# Phosphohistidine phosphatase SixA: design review of an antibody Fv interface

Target, phosphohistidine phosphatase SixA: MRRLMLLRHAKTETDAPSGRDQDRRLDDRGHKDAARMGDWIATHPPFPDTVLVSHAARARQTWDIAWEAMKDRVPPPQVEILPELYGADPAVILDTIRTATAPADPKQLLLVGHNPGMHEVALMLIGGGDPDGAKALGHNLPTAGLAIFDFDVKDWDDVAYRRGKLVLFVSPKLLR

Starting design, VH and VL: VH: EVQLVQSGPELKKPGASVKVSCKASGYDFFVYWMNWVRQAPGQGLEWMGWILTVIGRPTYADDFKGRFVFSLDTSVSTAYLQISSLKAEDTAVYYCERDDSGDNWGQGTLVTVSS VL: DIQVTQSPSSLSASVGDRVTITCITSTDIKNITNWYQQKPGKVPKLLISGAKTLQPGVPSRFSGSGSGTDFTLTISSLQPEDVATYYCLQQSKNPDTFGQGTKVEIK

Structure prediction before any mutation:
Amino acid sequence: MRRLMLLRHAKTETDAPSGRDQDRRLDDRGHKDAARMGDWIATHPPFPDTVLVSHAARARQTWDIAWEAMKDRVPPPQVEILPELYGADPAVILDTIRTATAPADPKQLLLVGHNPGMHEVALMLIGGGDPDGAKALGHNLPTAGLAIFDFDVKDWDDVAYRRGKLVLFVSPKLLR
Amino acid sequence: EVQLVQSGPELKKPGASVKVSCKASGYDFFVYWMNWVRQAPGQGLEWMGWILTVIGRPTYADDFKGRFVFSLDTSVSTAYLQISSLKAEDTAVYYCERDDSGDNWGQGTLVTVSS
Amino acid sequence: DIQVTQSPSSLSASVGDRVTITCITSTDIKNITNWYQQKPGKVPKLLISGAKTLQPGVPSRFSGSGSGTDFTLTISSLQPEDVATYYCLQQSKNPDTFGQGTKVEIK
Repeated sequence: MRRLMLLRHAKTETDAPSGRDQDRRLDDRGHKDAARMGDWIATHPPFPDTVLVSHAARARQTWDIAWEAMKDRVPPPQVEILPELYGADPAVILDTIRTATAPADPKQLLLVGHNPGMHEVALMLIGGGDPDGAKALGHNLPTAGLAIFDFDVKDWDDVAYRRGKLVLFVSPKLLR
Repeated sequence: EVQLVQSGPELKKPGASVKVSCKASGYDFFVYWMNWVRQAPGQGLEWMGWILTVIGRPTYADDFKGRFVFSLDTSVSTAYLQISSLKAEDTAVYYCERDDSGDNWGQGTLVTVSS
Repeated sequence: DIQVTQSPSSLSASVGDRVTITCITSTDIKNITNWYQQKPGKVPKLLISGAKTLQPGVPSRFSGSGSGTDFTLTISSLQPEDVATYYCLQQSKNPDTFGQGTKVEIK
């Protein structure tokens, strides 16, 4: 059994002072939402063993703020910043998941990334689970939205499209 | 119990259209993809494509782009295959199959295209 | 589209013989392949999933092996009820792709 958690970065400012997309930071709502999602994760075990984060400022901030909300209640995960997750297509995201075994071999893997790739891969992974969560995910994977999948596999390399049981879909809006 | 019940056999003339139905029961229709498979007489199985039921998005194998259309009516848990401008080479058994790494096939629908 | 080539296209063997069917793909699909049995006039039946996992109710004389591009279905001791056409299916790359099938007969 492997658990995959897919988190879209929280809401951002429209522009960065540098003019570079990768430097866009969270806005005020994004800070609040990231903290709320961190609190949610901290109250819903099992907790992530490994966290793979896009190198974009908004993804790193989302994780950093979520972790601040979790750190007094949750064992620290292994955290890796991955440039390849920035604007990644679904195939790159799936490959990243499938190569997550070495060396830590996490049981609970969290990715923090971007749409449209995150939304597409989340849809393509669905192969059972919560029909209400699936309907909501069908409409959108919103900023700070979290989709949780279980795979009945022994190795991340065996994760495939259409084989994920959607356990839960949650977002800051659904938590209000 | 999971069941996929397909519509009955069809006899059509070239140029006509046909719509094959596949009614699902015993599971949450919305969370499983639906596949379509063709088998011409005496031939092997051909994967035609699938429909992502959660958003109703079809994907077709190259040989099935054009005259073949997958669709859904989620209110009655039913998937459809429509074939337009029928040709003699469309004569085949058409199966629906729930995509779950399991063994959930419809019984097949024979479509015969003959003058 | 990925090419999936089965061999042989047909074979004839005696009861008790070991039968081997191979499936070769044009690209690496890891272990995301299934094996199906189809008896005349019947719907296909899943025998093996994930290249190696025997389905419930399938006799233990059936086994699957391989990964990457080369996959094998083995019947360790052919029985009369094993007369069928066998298909491999890759599900790693869109679209899913069947091999052309292997017809197995008893001498």

All structures here are computed models, and whether a mutation strengthens, weakens or maintains binding is likewise a computed judgment, not a measurement; numbering runs sequentially along each chain.

## CDR-H2 beside A134

The first mutant carries VH V54L alone. It ranks far worse than the starting design, which stays the reference. In the reference, V54 sits in CDR-H2 and packs against target A134. With leucine there, the model offers no placement reliable enough to read contacts from. Leucine is only slightly larger than valine and equally greasy, so a tight fit is a possible explanation, but the contacts cannot confirm it.

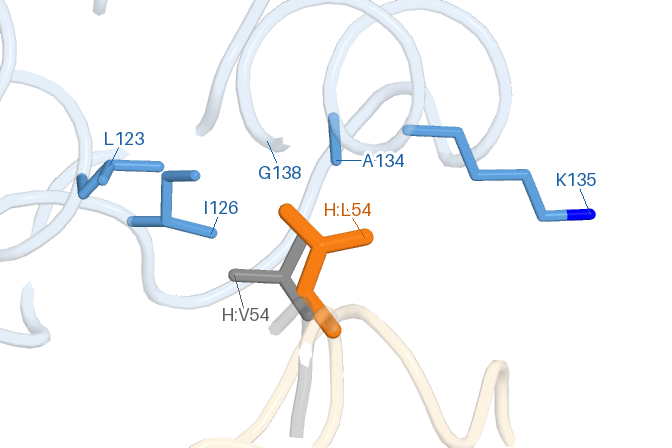
VH V54L, old side chain gray and new one orange, laid onto the earlier design's pose near target residues L123, I126, A134, K135 and G138 in blue. These views use one predicted model apiece and draw its polar contacts as dashes; the text follows the consensus of the predictions, so the two can differ.

## CDR-H3 at R162 and R163

Next comes VH D99E. The calculation disfavors it, and the reference is unchanged. D99, in CDR-H3, forms salt bridges with both target R162 and target R163. E99 keeps the negative charge and still packs on R162, but its only salt bridge is to R163. The longer side chain probably places its charge less well for serving both arginines.

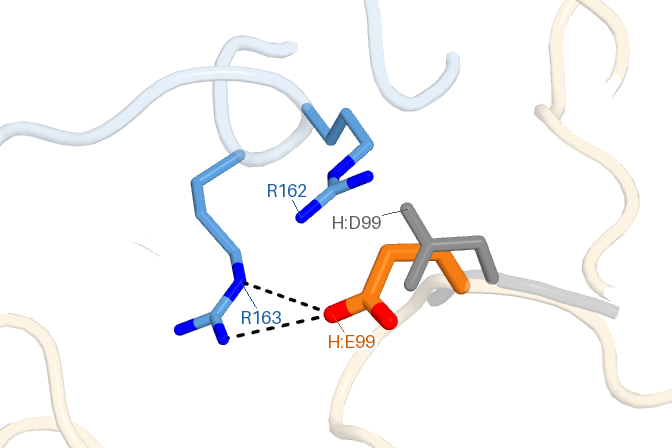
VH D99E beside target R162 and R163.

## CDR-H1 and CDR-L1 across the site

This mutant pairs VH V31Y with VL K30W. Predicted binding is greatly reduced, so neither mutation is kept. In the reference, V31 of CDR-H1 packs on target G128 and P131 and shares a backbone-to-backbone hydrogen bond with G128. K30 of CDR-L1 forms a salt bridge with target D157 while lying close to the like-charged R98. Neither new side chain is placed with confidence. Both are bulky aromatics, and K30W also gives up a positive charge, but the pair cannot show which change does the harm.

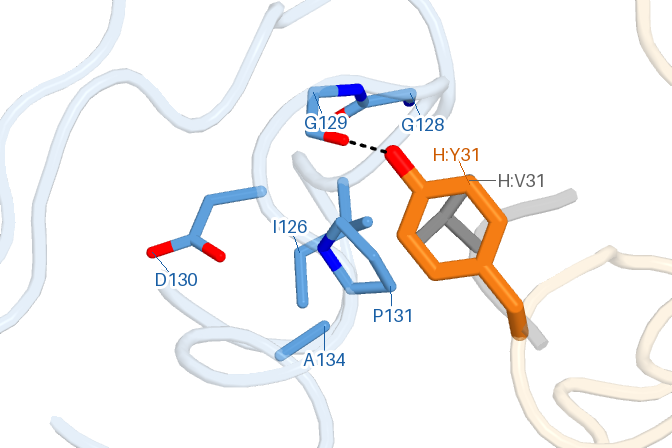
VH V31Y near target I126, G128, G129, D130, P131 and A134.

## CDR-H2 and CDR-H3 at L123 and R163

VH L52Y and VH S101L are tried together. The pair is predicted to destabilize the complex strongly, and the reference stands. Before the change both residues are marginal: L52 in CDR-H2 just reaches target L123, and S101 in CDR-H3 just reaches target R163. The mutant has no dependable pose at either position, so the contacts explain neither the size of the loss nor which mutation causes it.

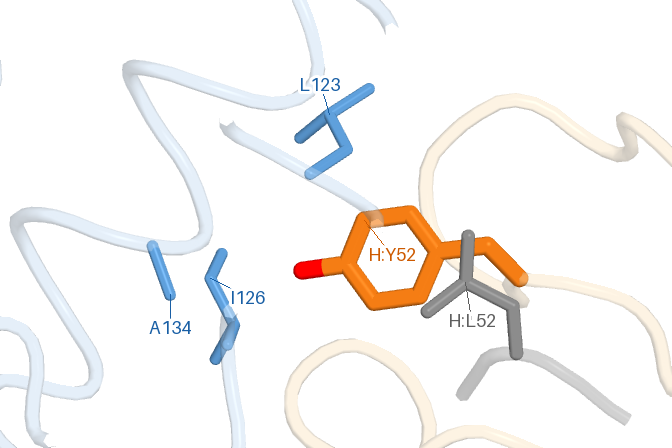
VH L52Y near target L123, I126 and A134.

## CDR-H3 and CDR-L3 around R163, Y161 and R98

VH S101N is combined with VL Q91Y. This mutant comes out ahead in the prediction, and both mutations carry forward into a new reference. N101 now hydrogen-bonds to target R163, which S101 only grazed. In CDR-L3, Q91 gives up its own hydrogen bond to R163, while Y91 packs on R163 and target A160. Nearby, VL I32 gains packing on target D158, and the backbone of VL S92 gains a hydrogen bond to target R98. A broad aromatic ring plausibly suits the surface of R163 and A160, though the gain belongs to the pair.

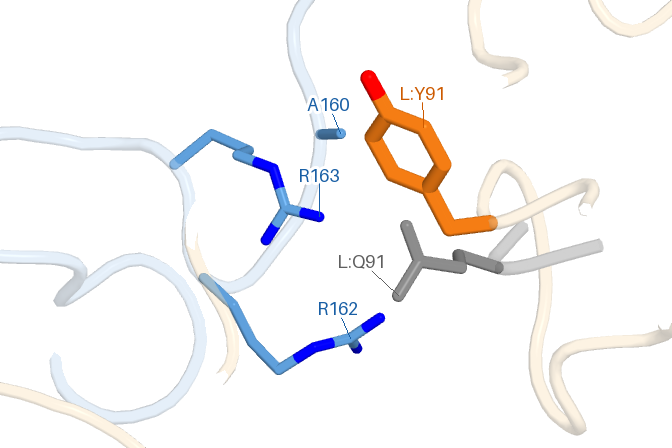
VL Q91Y against target A160, R162 and R163.

From that reference, VH D100Y and VL S92A are introduced together. The mutant ranks worse, and both are dropped. D100 makes only slight contact with target R163, and Y100 does little more, touching R162 and R163 lightly. A92 loses the backbone hydrogen bond to target R98 and has no steady contact. Elsewhere, the N101 bond to R163 and the packing of I32 on D158 and Y91 on A160 disappear. Replacing an acid beside two arginines may cost favorable charge, but the two mutations are not separated.

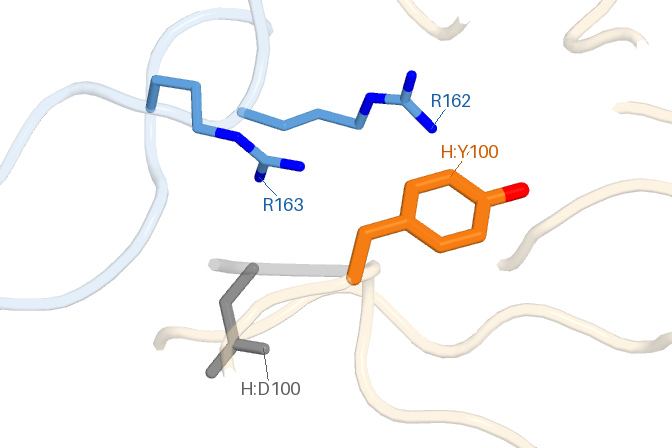
VH D100Y beside target R162 and R163.

VL N94V is tested alone. Predicted binding is unchanged, and the reference keeps N94. This CDR-L3 asparagine lightly touches target M124, Y161 and R162. V94 packs on Y161, and VH L52 gains packing on target L123. The extra greasy contact brings no predicted advantage, and the contacts do not show what offsets it.

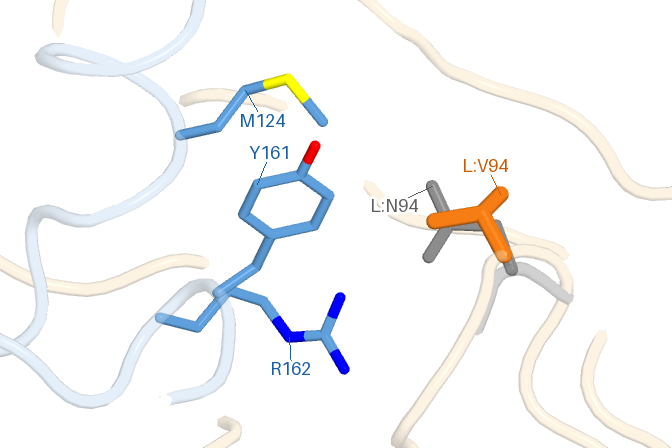
VL N94V near target M124, Y161 and R162.

VL S92Y, also alone, leaves the prediction level with the reference, so S92 remains. The backbone at position 92 keeps its hydrogen bond to target R98, and the tyrosine ring adds packing on that same arginine. The preserved backbone bond fits an even result, while the added packing earns nothing measurable in the calculation.

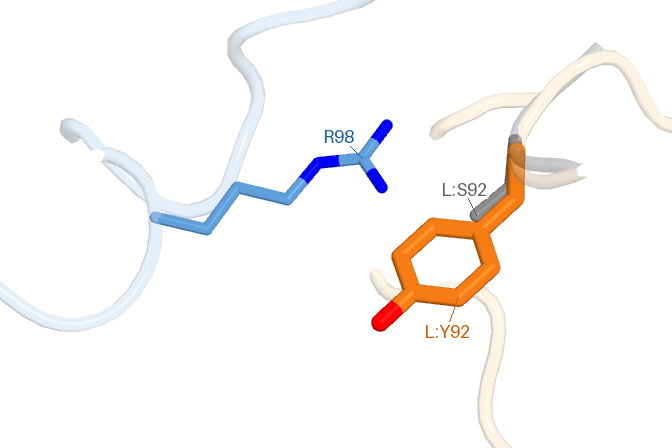
VL S92Y beside target R98.

## CDR-H1 and CDR-L1 at P131, D157 and D158

VH D28T joins VL K30S. The calculation favors the pair, and both enter the reference. T28 continues to pack on target P131, as D28 did, and VH F30 now packs there too. On VL, K30 had come to make only weak contact with target D157 and D158; S30 packs on D157 and hydrogen-bonds to D158. A short polar side chain may settle more closely against these acids than a long lysine, even without the positive charge. How much each mutation contributes is unknown.

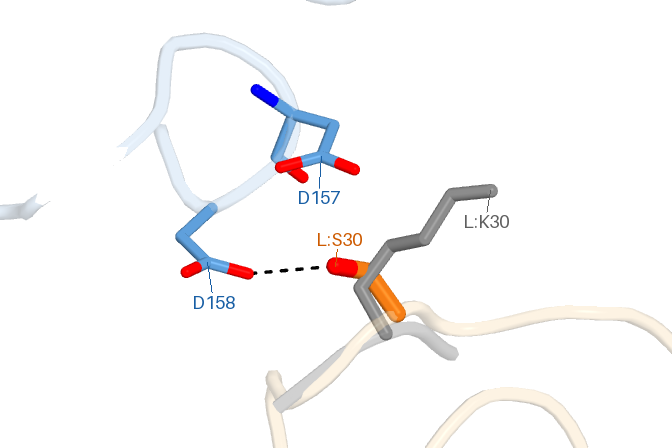
VL K30S at target D157 and D158.

The neighboring VL N31D is made alone. It is predicted to destabilize the complex severely, and N31 stays. In the reference, N31 hydrogen-bonds to target D158 through both its backbone and its side chain, and packs on it. D31 instead sets a negative charge close to the negative charge of D158, with none of those favorable contacts left. Charge repulsion is the likely reason, since the two side chains are nearly the same size.

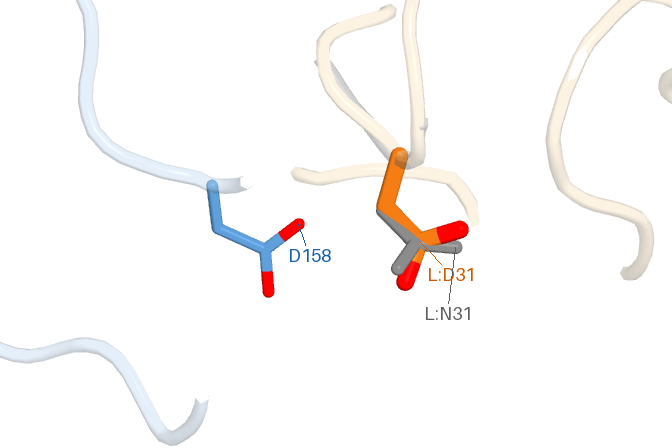
VL N31D facing target D158.

VH V31N and VH D100Q are combined next. The mutant falls far behind in the prediction, and the reference holds. V31 again supplies packing on target G128 and P131 plus the backbone pairing with G128; D100 still only brushes R163. Neither replacement has a trustworthy placement. N31 would put a polar group where valine packs, and Q100 removes a negative charge near arginine, but the result cannot be assigned to either.

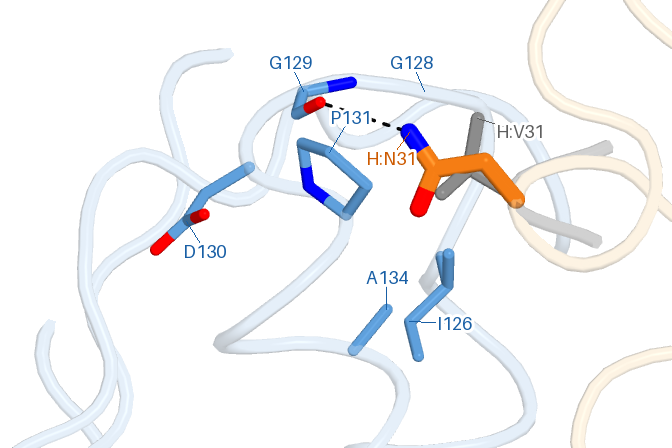
VH V31N near target I126, G128, G129, D130, P131 and A134.

VL S30H and VL I32V change CDR-L1 at two points. Together they rank worse, and neither is adopted. H30 still packs on target D157 but loses the S30 hydrogen bond to D158. V32 still packs on D158 but no longer on A160, which fits its shorter side chain. S92 gains a second hydrogen bond to R98, evidently not enough to compensate in the prediction.

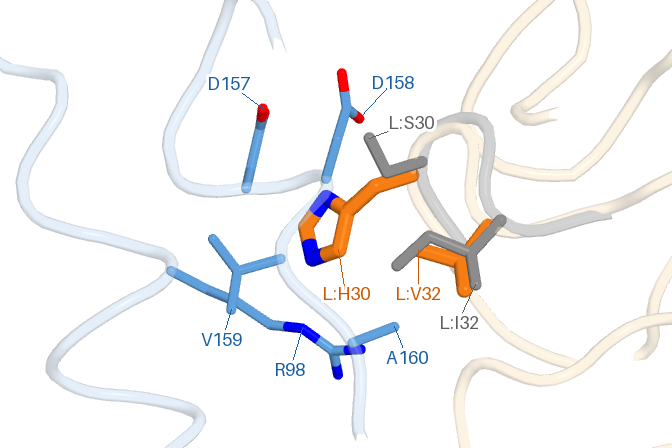
VL I32V and S30H near target R98, D157, D158, V159 and A160.

## CDR-H3 and CDR-L3 at A160 and R163

VH D100E is paired with VL Y91F. Predicted binding is reduced, and the reference is retained. E100 touches target R163 as lightly as D100 did, and F91 packs on A160 and R163 just as Y91 does. VH L52 gains packing on L123, while VL N31 loses packing on D158. The direct contacts barely change, so they do not account for the loss; removing the tyrosine hydroxyl is one possible factor, but not an isolated one.

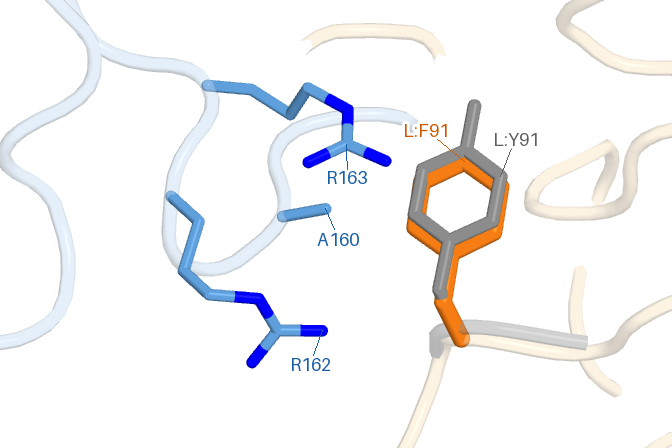
VL Y91F against target A160, R162 and R163.

## CDR-H1 at the L123–I126 stretch

VH W33H is a single mutation. It is predicted to stabilize the complex and becomes part of the reference. W33 packs on target M124 and R162, and its side chain hydrogen-bonds to the backbone of I126. H33 keeps the R162 packing and the I126 bond, and adds a bond to the backbone of L123. Its contact with M124 goes, but VH W50 now packs on M124 and Y161, and F30 packs on A134. V54 loses its packing on A134, and D99 its packing on R162. The smaller, polar ring probably leaves room for W50 while still serving the backbone.

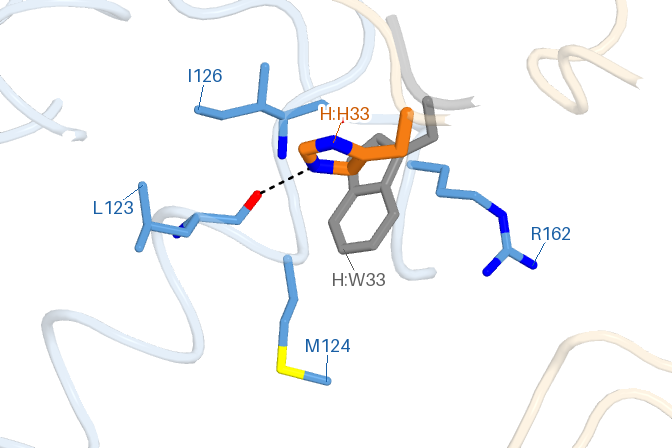
VH W33H near target L123, M124, I126 and R162.

## CDR-H2 at L123 and M124

VH L52W is introduced with VL S92G. The mutant ranks far worse, and the reference is untouched. L52 now packs on target M124; W52 merely grazes D130 as the whole pose shifts. G92 loses both hydrogen bonds to R98. W50 leaves Y161, D99 loses its salt bridge with R162, and N101 its bond to R163. Tryptophan's bulk may drive the shift, but G92 could contribute.

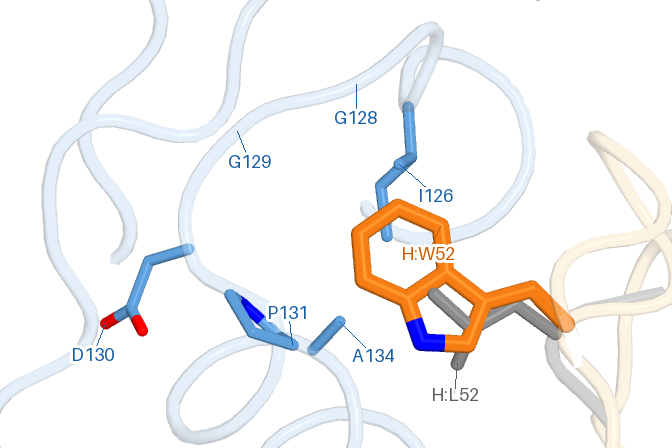
VH L52W, with the old binder laid onto the new pose, near target I126, G128, G129, D130, P131 and A134.

VH L52Y returns, this time alone. The calculation disfavors it strongly, and L52 is kept. Y52 still packs on M124, but VH I55 loses its packing on target L123. The larger, more polar side chain seems a poor match for this greasy patch, although one lost contact hardly explains so large a drop.

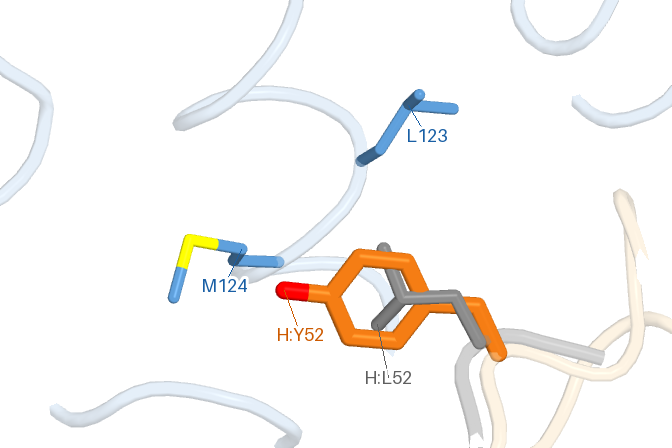
VH L52Y near target L123 and M124.

Finally, VH L52Y is joined by VL N34E. The pair comes out far behind, leaving the reference in place. N34, in CDR-L1, barely reaches target R163, and neither new residue has a pose worth interpreting. L52Y alone is already strongly unfavorable in the prediction, so N34E cannot be judged separately.

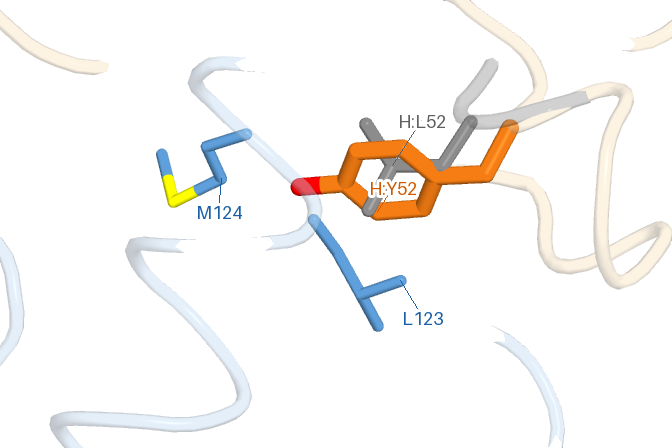
VH L52Y near target L123 and M124, from the mutant that also carries VL N34E.

## The overall best design

The best design carries VH D28T, W33H and S101N with VL K30S and Q91Y, and is predicted to bind far better than the start.

Final design, VH and VL: VH: EVQLVQSGPELKKPGASVKVSCKASGYTFFVYHMNWVRQAPGQGLEWMGWILTVIGRPTYADDFKGRFVFSLDTSVSTAYLQISSLKAEDTAVYYCERDDNGDNWGQGTLVTVSS VL: DIQVTQSPSSLSASVGDRVTITCITSTDISNITNWYQQKPGKVPKLLISGAKTLQPGVPSRFSGSGSGTDFTLTISSLQPEDVATYYCLQYSKNPDTFGQGTKVEIK

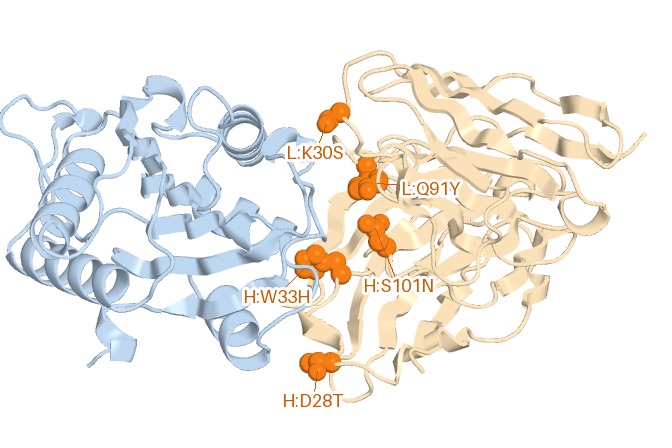
The whole final complex, target pale blue and binder pale orange, with the side chains that differ from the start as orange spheres.

## What this target wants from a binder

The predictions favor a greasy VH surface of fitted size. L52 should stay leucine against M124: tyrosine fails alone, and tryptophan fails in a pair. V54 does not tolerate even leucine, though its A134 contact later fades. V31 is best left alone beside G128 and P131, with the caution that both replacements were tested in pairs. At position 33, histidine is favored over tryptophan, binding the target backbone while W50 covers M124 and Y161.

Target R162 and R163 call for acids and polar or aromatic partners. D99 is preferred to glutamate; N101 and Y91 look helpful as a pair. Changes at D100 always accompany losses, but never in isolation. VH R57 with target E120, and VL D96 with R162, form untested salt bridges worth preserving.

Near D157 and D158, small polar side chains are favored: S30, with its credit shared, and above all N31. Avoid adding negative charge there. At R98, the S92 backbone bond seems worth keeping; tyrosine preserves it without predicted gain, while alanine and glycine lose it in mutants that also change VH.